Scientist: What part of the target does this minibinder cover?

Colleague: A helix face and the neighbouring strand edge of tRNA 2-thiouridine synthesizing protein D, from Gammaproteobacteria. All structures and binding outcomes here are computed, and none has been measured.

Scientist: The target sequence is MKYLINVSAPPSSQSSLSALRFCRALLKQEHELLRVFFYGEGVYNANSLLSPPSDENNMEQLWREFAQTHKVELVVCIAAAVRRGLLNEEEAQRYDKPASNIQAPFIVSGLGQLVEASVLADRTMTFS

The 64-residue binder starts as DKIFMSFTPKGKDGEEVTIEFKNFEQILKFIESQRRLLEYEKKAIITKEDLQVFIDFYKDNLKN

This is the structural model for those sequences.
Amino acid sequence: MKYLINVSAPPSSQSSLSALRFCRALLKQEHELLRVFFYGEGVYNANSLLSPPSDENNMEQLWREFAQTHKVELVVCIAAAVRRGLLNEEEAQRYDKPASNIQAPFIVSGLGQLVEASVLADRTMTFS
Amino acid sequence: DKIFMSFTPKGKDGEEVTIEFKNFEQILKFIESQRRLLEYEKKAIITKEDLQVFIDFYKDNLKN
Repeated sequence: MKYLINVSAPPSSQSSLSALRFCRALLKQEHELLRVFFYGEGVYNANSLLSPPSDENNMEQLWREFAQTHKVELVVCIAAAVRRGLLNEEEAQRYDKPASNIQAPFIVSGLGQLVEASVLADRTMTFS
Repeated sequence: DKIFMSFTPKGKDGEEVTIEFKNFEQILKFIESQRRLLEYEKKAIITKEDLQVFIDFYKDNLKN
């Protein structure tokens, strides 16, 4: 089955880790993970500057390592990211900002990509 | 433990229904319900392979 995973839960929420665990479970069962889409407060999972205490998970690191291992697209809603101060290198240049805090493998895209993926998916999961 | 997740399976005839889970007890109840429906080949909304994803997810969360 083709799965779409949507994450609006921030890295401080247990639901972000739950989303990652569900992604691992669906790939173990050899389902297809189309992409993981981060929107709303979920865009903070893409923040490369996250520095939690050593006894807490770094959700950006966990998502990045997951995507690198499984070659999964991690897509961040550009509008939600920019308004929250989350920029990749291209968007930092566009807005004349001195730094960026989204890096590969996270990519930015609009809500149109989410709509397109939702048409293709057999299963959609949303973690809030 | 609280969880906020929704699940939207797309049926063979394009029917869509969204199921919300607020805790792991509701996930367990969903697993038990779908297992019974699959066993009797009635109106299960997911495949055996989909159900196994929920089982594996539930078990993984018990380790915490």

How do they meet?

Colleague: The binder's first strand pairs with the target's edge strand, while its second helix lies against the target's helix. Each mutant is compared with the template, the best design so far. Substituted residues are always the binder's, and their partners the target's.

Scientist: What's the binding outcome of Met5→Ala/Asp50→Glu/Asn61→Ser?

Colleague: A predicted improvement, making this the template. In the second helix, the longer Glu50 keeps aspartate's hydrogen bond to Tyr3 and salt bridge with Arg123, and now packs against both and Met1. Ala5 retains Phe127 but loses Met125, and Ser61 gives up a hydrogen bond to Arg21. The binder's Phe7 and Phe21 gain contact with Tyr3 and Met125, respectively. The added packing may outweigh the losses, though no substitution can be credited alone.

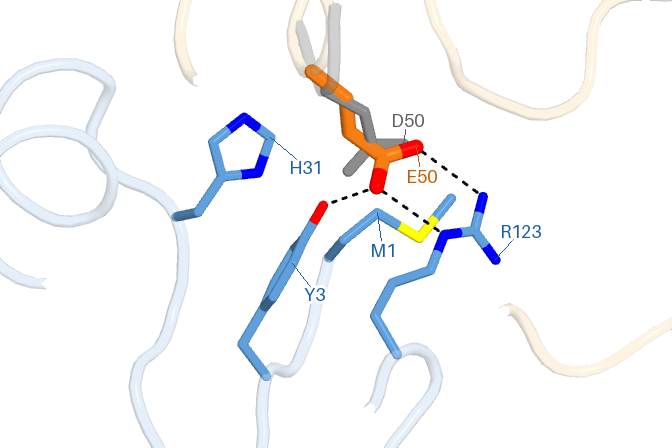
Asp50→Glu is shown with the old side chain gray, the new one orange, and target Met1, Tyr3, His31 and Arg123 blue. These views use one predicted model apiece and draw its polar contacts as dashes; some don't hold up in repeat predictions, and the text doesn't count them.

Scientist: Does Ser6→Thr/Pro9→Tyr/Ile46→Gln favour binding or disfavour it?

Colleague: It strongly disfavours predicted binding, leaving no reliable pose. In the template's first strand, Ser6 pairs with Thr126 through the backbone and Pro9 rests on Arg123, which loop residue Ile46 only grazes. Bulkier side chains might disturb the pairing.

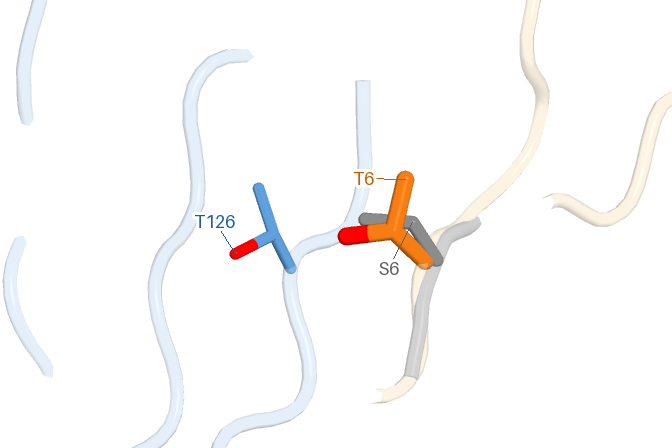
Ser6→Thr is shown beside target Thr126.

Scientist: Is Phe24→His/Glu49→Asp harmful or helpful to the complex?

Colleague: Very harmful, in a prediction that cannot place the binder confidently. Phe24, in the first helix, hardly meets Ser18, and Glu49, in the second, bonds to His31 through its backbone. Those contacts don't explain so large a drop.

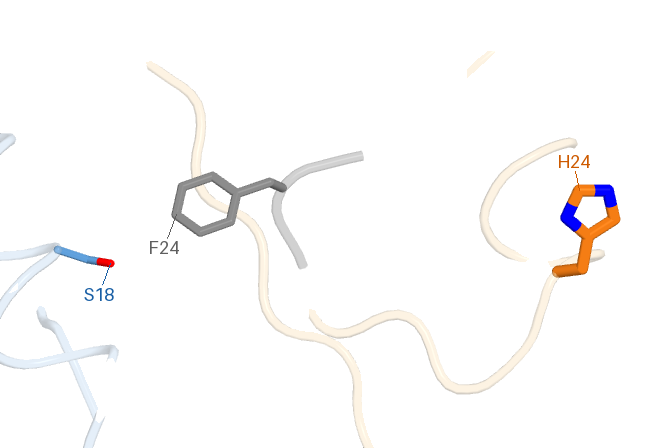
Phe24→His is overlaid on the template's pose near target Ser18.

Scientist: What comes of Glu50→Ile/Asp56→Ser?

Colleague: A large predicted reduction. Ile50 still touches Arg123, but cannot form the salt bridge or the hydrogen bond to Tyr3. Further along the helix, Ser56 loses aspartate's hydrogen bond to Gln29, and the binder's Gln52 slips off that residue too. The helix seems to need some of these polar anchors.

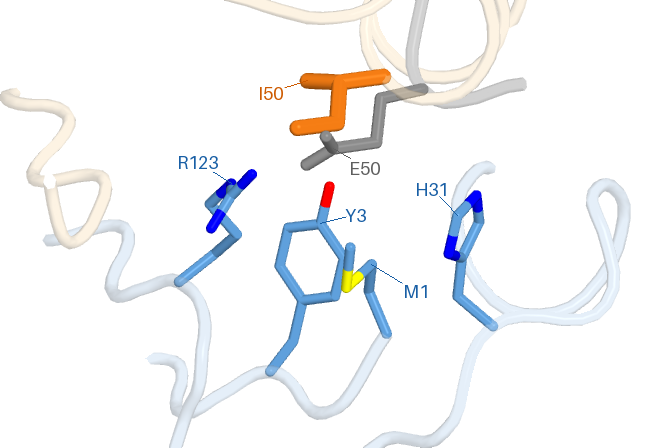
Glu50→Ile is shown among target Met1, Tyr3, His31 and Arg123.

Scientist: Does Phe21→Leu/Phe24→Ile/Asn64→Asp favour binding?

Colleague: It disfavours it, according to the model. Leu21, in the second strand, scarcely reaches Met125, where phenylalanine packed, and Ile24 makes no lasting contact. Terminal Asp64 turns a hydrogen bond with Arg21 into a salt bridge, which apparently cannot compensate.

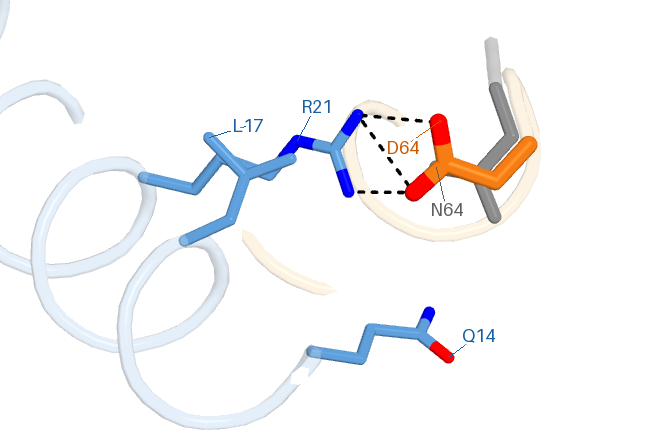
Asn64→Asp is shown near target Gln14, Leu17 and Arg21.

Scientist: Is Ile45→Val/Glu49→Leu/Glu50→Ala helpful or harmful?

Colleague: It's predicted to be very harmful, with no dependable pose. Loop residue Ile45 only brushes Arg123, and Glu49 bonds through its backbone. I suspect Ala50 most, since a methyl group cannot replace the carboxylate holding Tyr3 and Arg123.

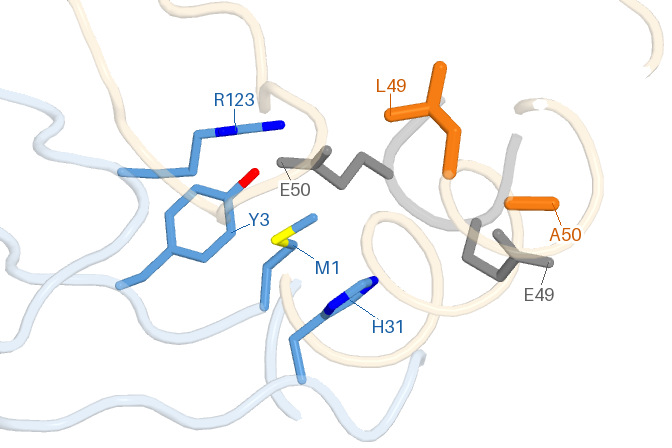
Glu50→Ala and Glu49→Leu are overlaid on the template's pose by target Met1, Tyr3, His31 and Arg123.

Scientist: What's the outcome of Phe4→Trp/Phe57→Ser?

Colleague: A steep fall in predicted binding, and the placement becomes uncertain. Phe4, just before the first strand, makes backbone hydrogen bonds with Ser15 and Ser128. Phe57 covers Ser18, Arg21 and Phe22 on the target's helix. Serine would probably leave that patch bare, and tryptophan might crowd the loop.

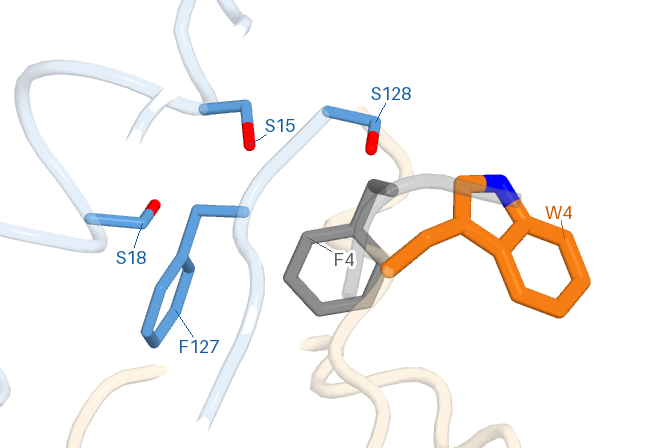
Phe4→Trp is shown with target Ser15, Ser18, Phe127 and Ser128.

Scientist: Is binding favoured or disfavoured by Phe54→Tyr/Ser61→Ile?

Colleague: Heavily disfavoured, and no convincing complex is modelled. The template's Phe54 sits against Phe22 and Met125, a nonpolar setting where a hydroxyl may lack a partner. Ser61 has little contact with Arg21, but isoleucine there could also contribute.

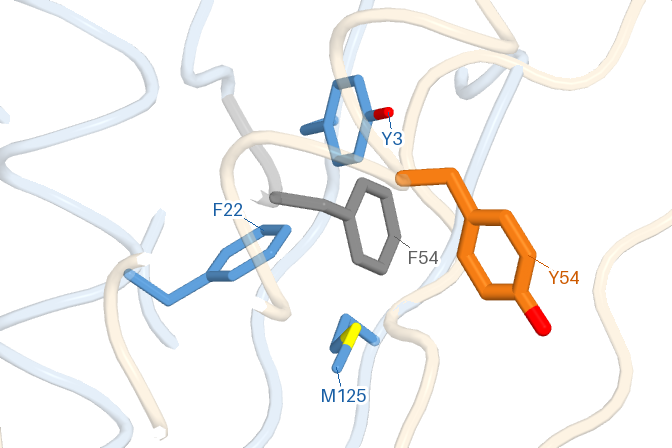
Phe54→Tyr is overlaid on the template's pose by target Tyr3, Phe22 and Met125.

Scientist: Does Lys10→Tyr/Phe24→Leu/Glu50→Leu harm or help?

Colleague: The prediction is substantial harm. Lys10, in the first strand, hydrogen-bonds to the backbone of Ser118, Val119 and Ala121 and pairs with Asp122. Tyr10 has no stable contact, nor does Leu24, and Leu50 keeps only packing on Arg123. The binder's Thr8 also unpairs from Thr124. Some contacts appear elsewhere, but seemingly cannot replace these anchors.

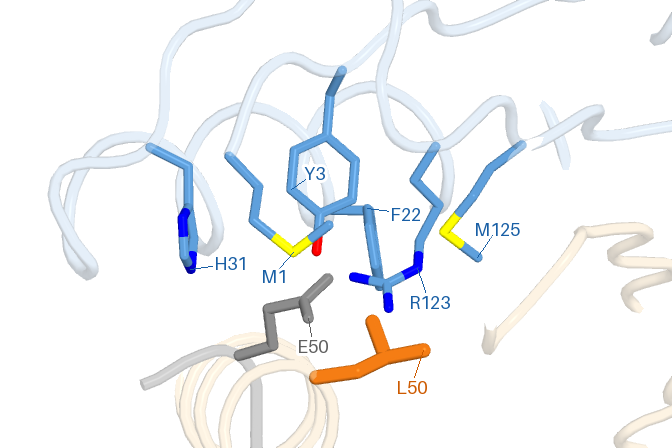
Glu50→Leu is shown among target Met1, Tyr3, Phe22, His31, Arg123 and Met125.

Scientist: What happens with Lys10→Tyr/Val53→Ala?

Colleague: A major predicted reduction, without a trustworthy pose. Tyrosine lacks the flexible amine that suits the target's backbone carbonyls. Val53, in the second helix, nestles among Phe22, Ala25, Leu26, Gln29 and His31, where alanine likely leaves a gap.

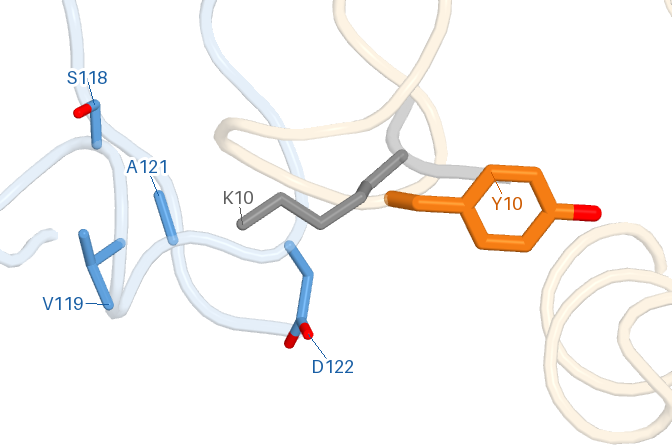
Lys10→Tyr is shown beside target Ser118, Val119, Ala121 and Asp122.

Scientist: Does Ala5→Pro/Glu50→Ala favour or disfavour binding?

Colleague: It sharply disfavours it in the prediction, which settles on no clear arrangement. Ala5 packs against Phe127, and proline, lacking a backbone NH, could distort its strand. Ala50 again removes the acid that engages Tyr3 and Arg123.

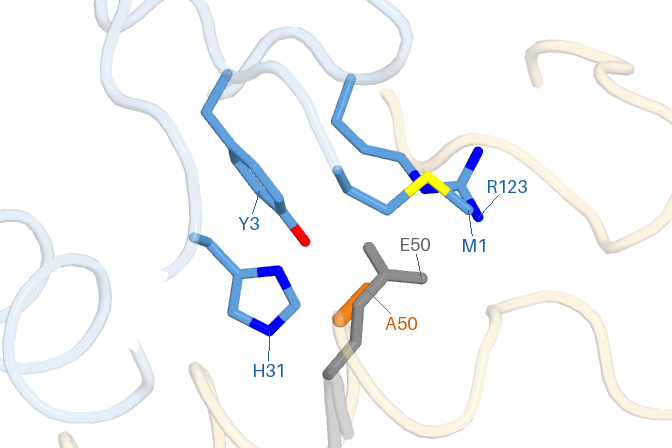
Glu50→Ala is overlaid on the template's pose by target Met1, Tyr3, His31 and Arg123.

Scientist: Is Val53→Met/Phe54→Trp/Phe57→His harmful or helpful?

Colleague: Expected to be severely harmful, with the docking unresolved. All three original residues pack around Phe22. Methionine and tryptophan may overfill the space, while histidine offers a smaller, more polar ring.

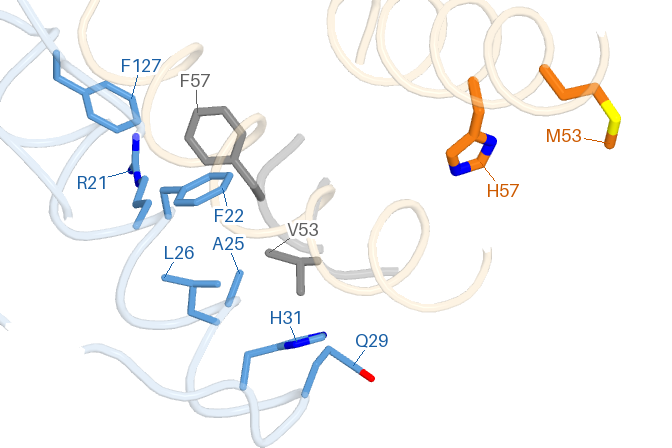
Val53→Met and Phe57→His are overlaid on the template's pose by target Arg21, Phe22, Ala25, Leu26 and Gln29.

Scientist: What's the binding outcome of Ile46→Val/Glu49→Lys/Glu50→Tyr?

Colleague: A large computed reduction, with no credible pose. Ile46 is peripheral, but Tyr50 cannot make glutamate's salt bridge, and Lys49 adds positive charge near Arg123. Together they plausibly spoil the charge match.

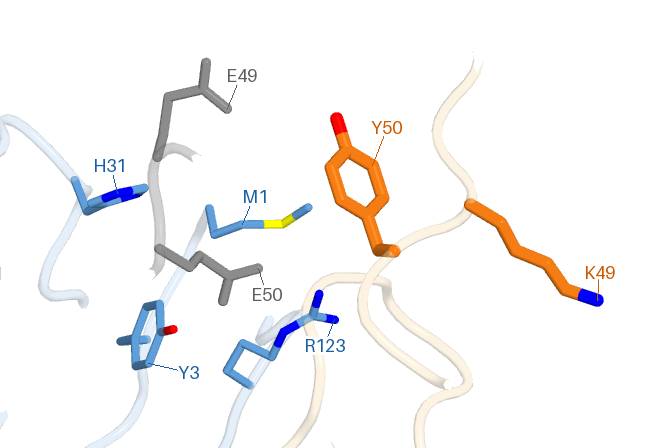
Glu50→Tyr and Glu49→Lys are overlaid on the template's pose by target Met1, Tyr3, His31 and Arg123.

Scientist: Does Phe4→Ser/Pro9→Ala favour binding or disfavour it?

Colleague: It favours predicted binding, and this becomes the template. Ser4 keeps the backbone bonds to Ser15 and Ser128 and adds packing on Ser128, so the ring seems dispensable. Ala9 rests on Arg123 as proline did, while the binder's Lys10 gains a backbone hydrogen bond to that arginine. Small residues may let the strand settle better, though their separate effects are unknown.

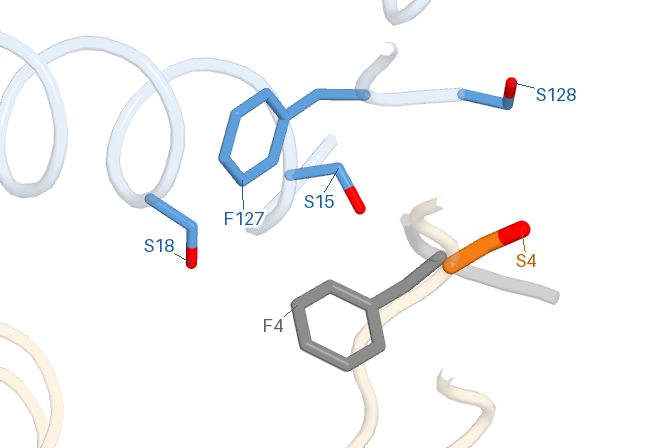
Phe4→Ser is shown with target Ser15, Ser18, Phe127 and Ser128.

Scientist: Is Glu49→Asp/Asp60→Asn/Ser61→Met helpful or harmful?

Colleague: Harmful, the model suggests. Neutral Asn60, late in the second helix, loses the salt bridge and packing with Arg21, a likely cause. Asp49 and Met61 stay marginal, like their predecessors. The binder's Phe57 gains Phe127, but its Ile3 leaves Ser18 and its Phe54 leaves Met125.

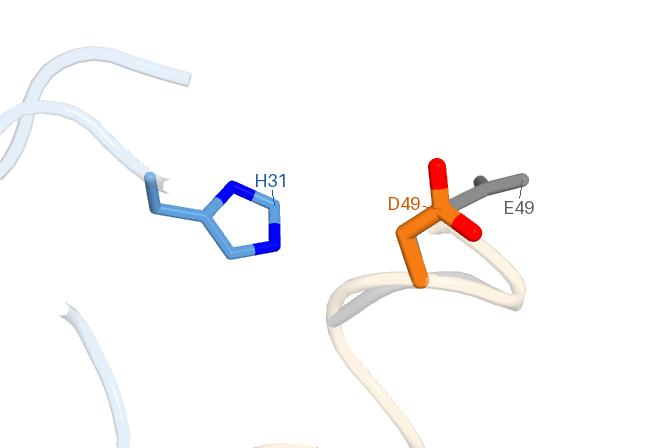
Glu49→Asp is shown near target His31.

Scientist: What results from Ile45→Thr/Val53→Ala?

Colleague: A marked predicted reduction, with no secure placement. In this template, Ile45 bonds to Arg123 through its backbone, which threonine could in principle also do. Ala53 again trims the packing against Phe22, Ala25 and Leu26, making it the likelier cause.

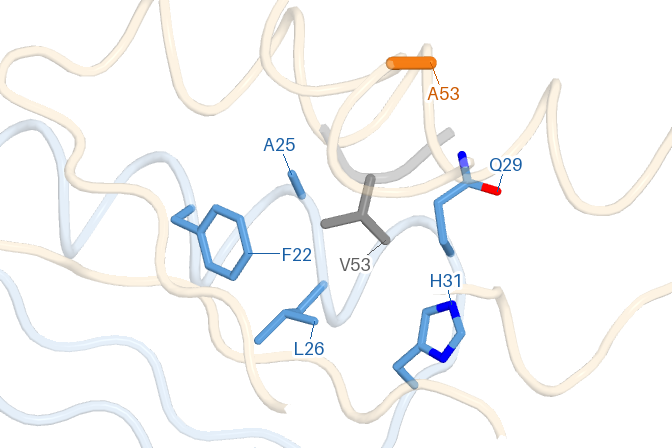
Val53→Ala is overlaid on the template's pose by target Phe22, Ala25, Leu26, Gln29 and His31.

Scientist: Which design is best overall?

Colleague: The one carrying Phe4→Ser/Met5→Ala/Pro9→Ala/Asp50→Glu/Asn61→Ser. It has a confidently modelled interface and is predicted to bind far better than the start. Its sequence is DKISASFTAKGKDGEEVTIEFKNFEQILKFIESQRRLLEYEKKAIITKEELQVFIDFYKDSLKN

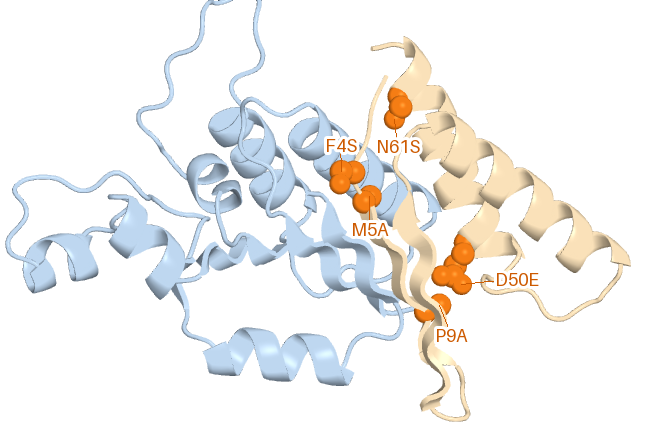
The final complex shows the target in pale blue, the binder in pale orange, and side chains that differ from the start as orange spheres.

Scientist: So what does this target want from a binder?

Colleague: The predictions favour a strand paired with target residues Asp122 to Ser128, with small side chains at binder positions 4, 5 and 9, and Lys10 reaching the backbone around Ser118 and Ala121. They favour a snug hydrophobic patch, with the binder's Val53, Phe54 and Phe57 around target Phe22, and its Phe7 and Phe21 on Met125. Acids flank the patch: binder Glu50 for Tyr3 and Arg123, Asp56 for Gln29, and Asp60 for Arg21.

Since substitutions come in groups, individual roles remain inferences. Still, the predictions argue against neutralizing those acids, resizing the hydrophobic residues or making them polar, replacing Lys10 with tyrosine, or adding proline or bulk to the pairing strand.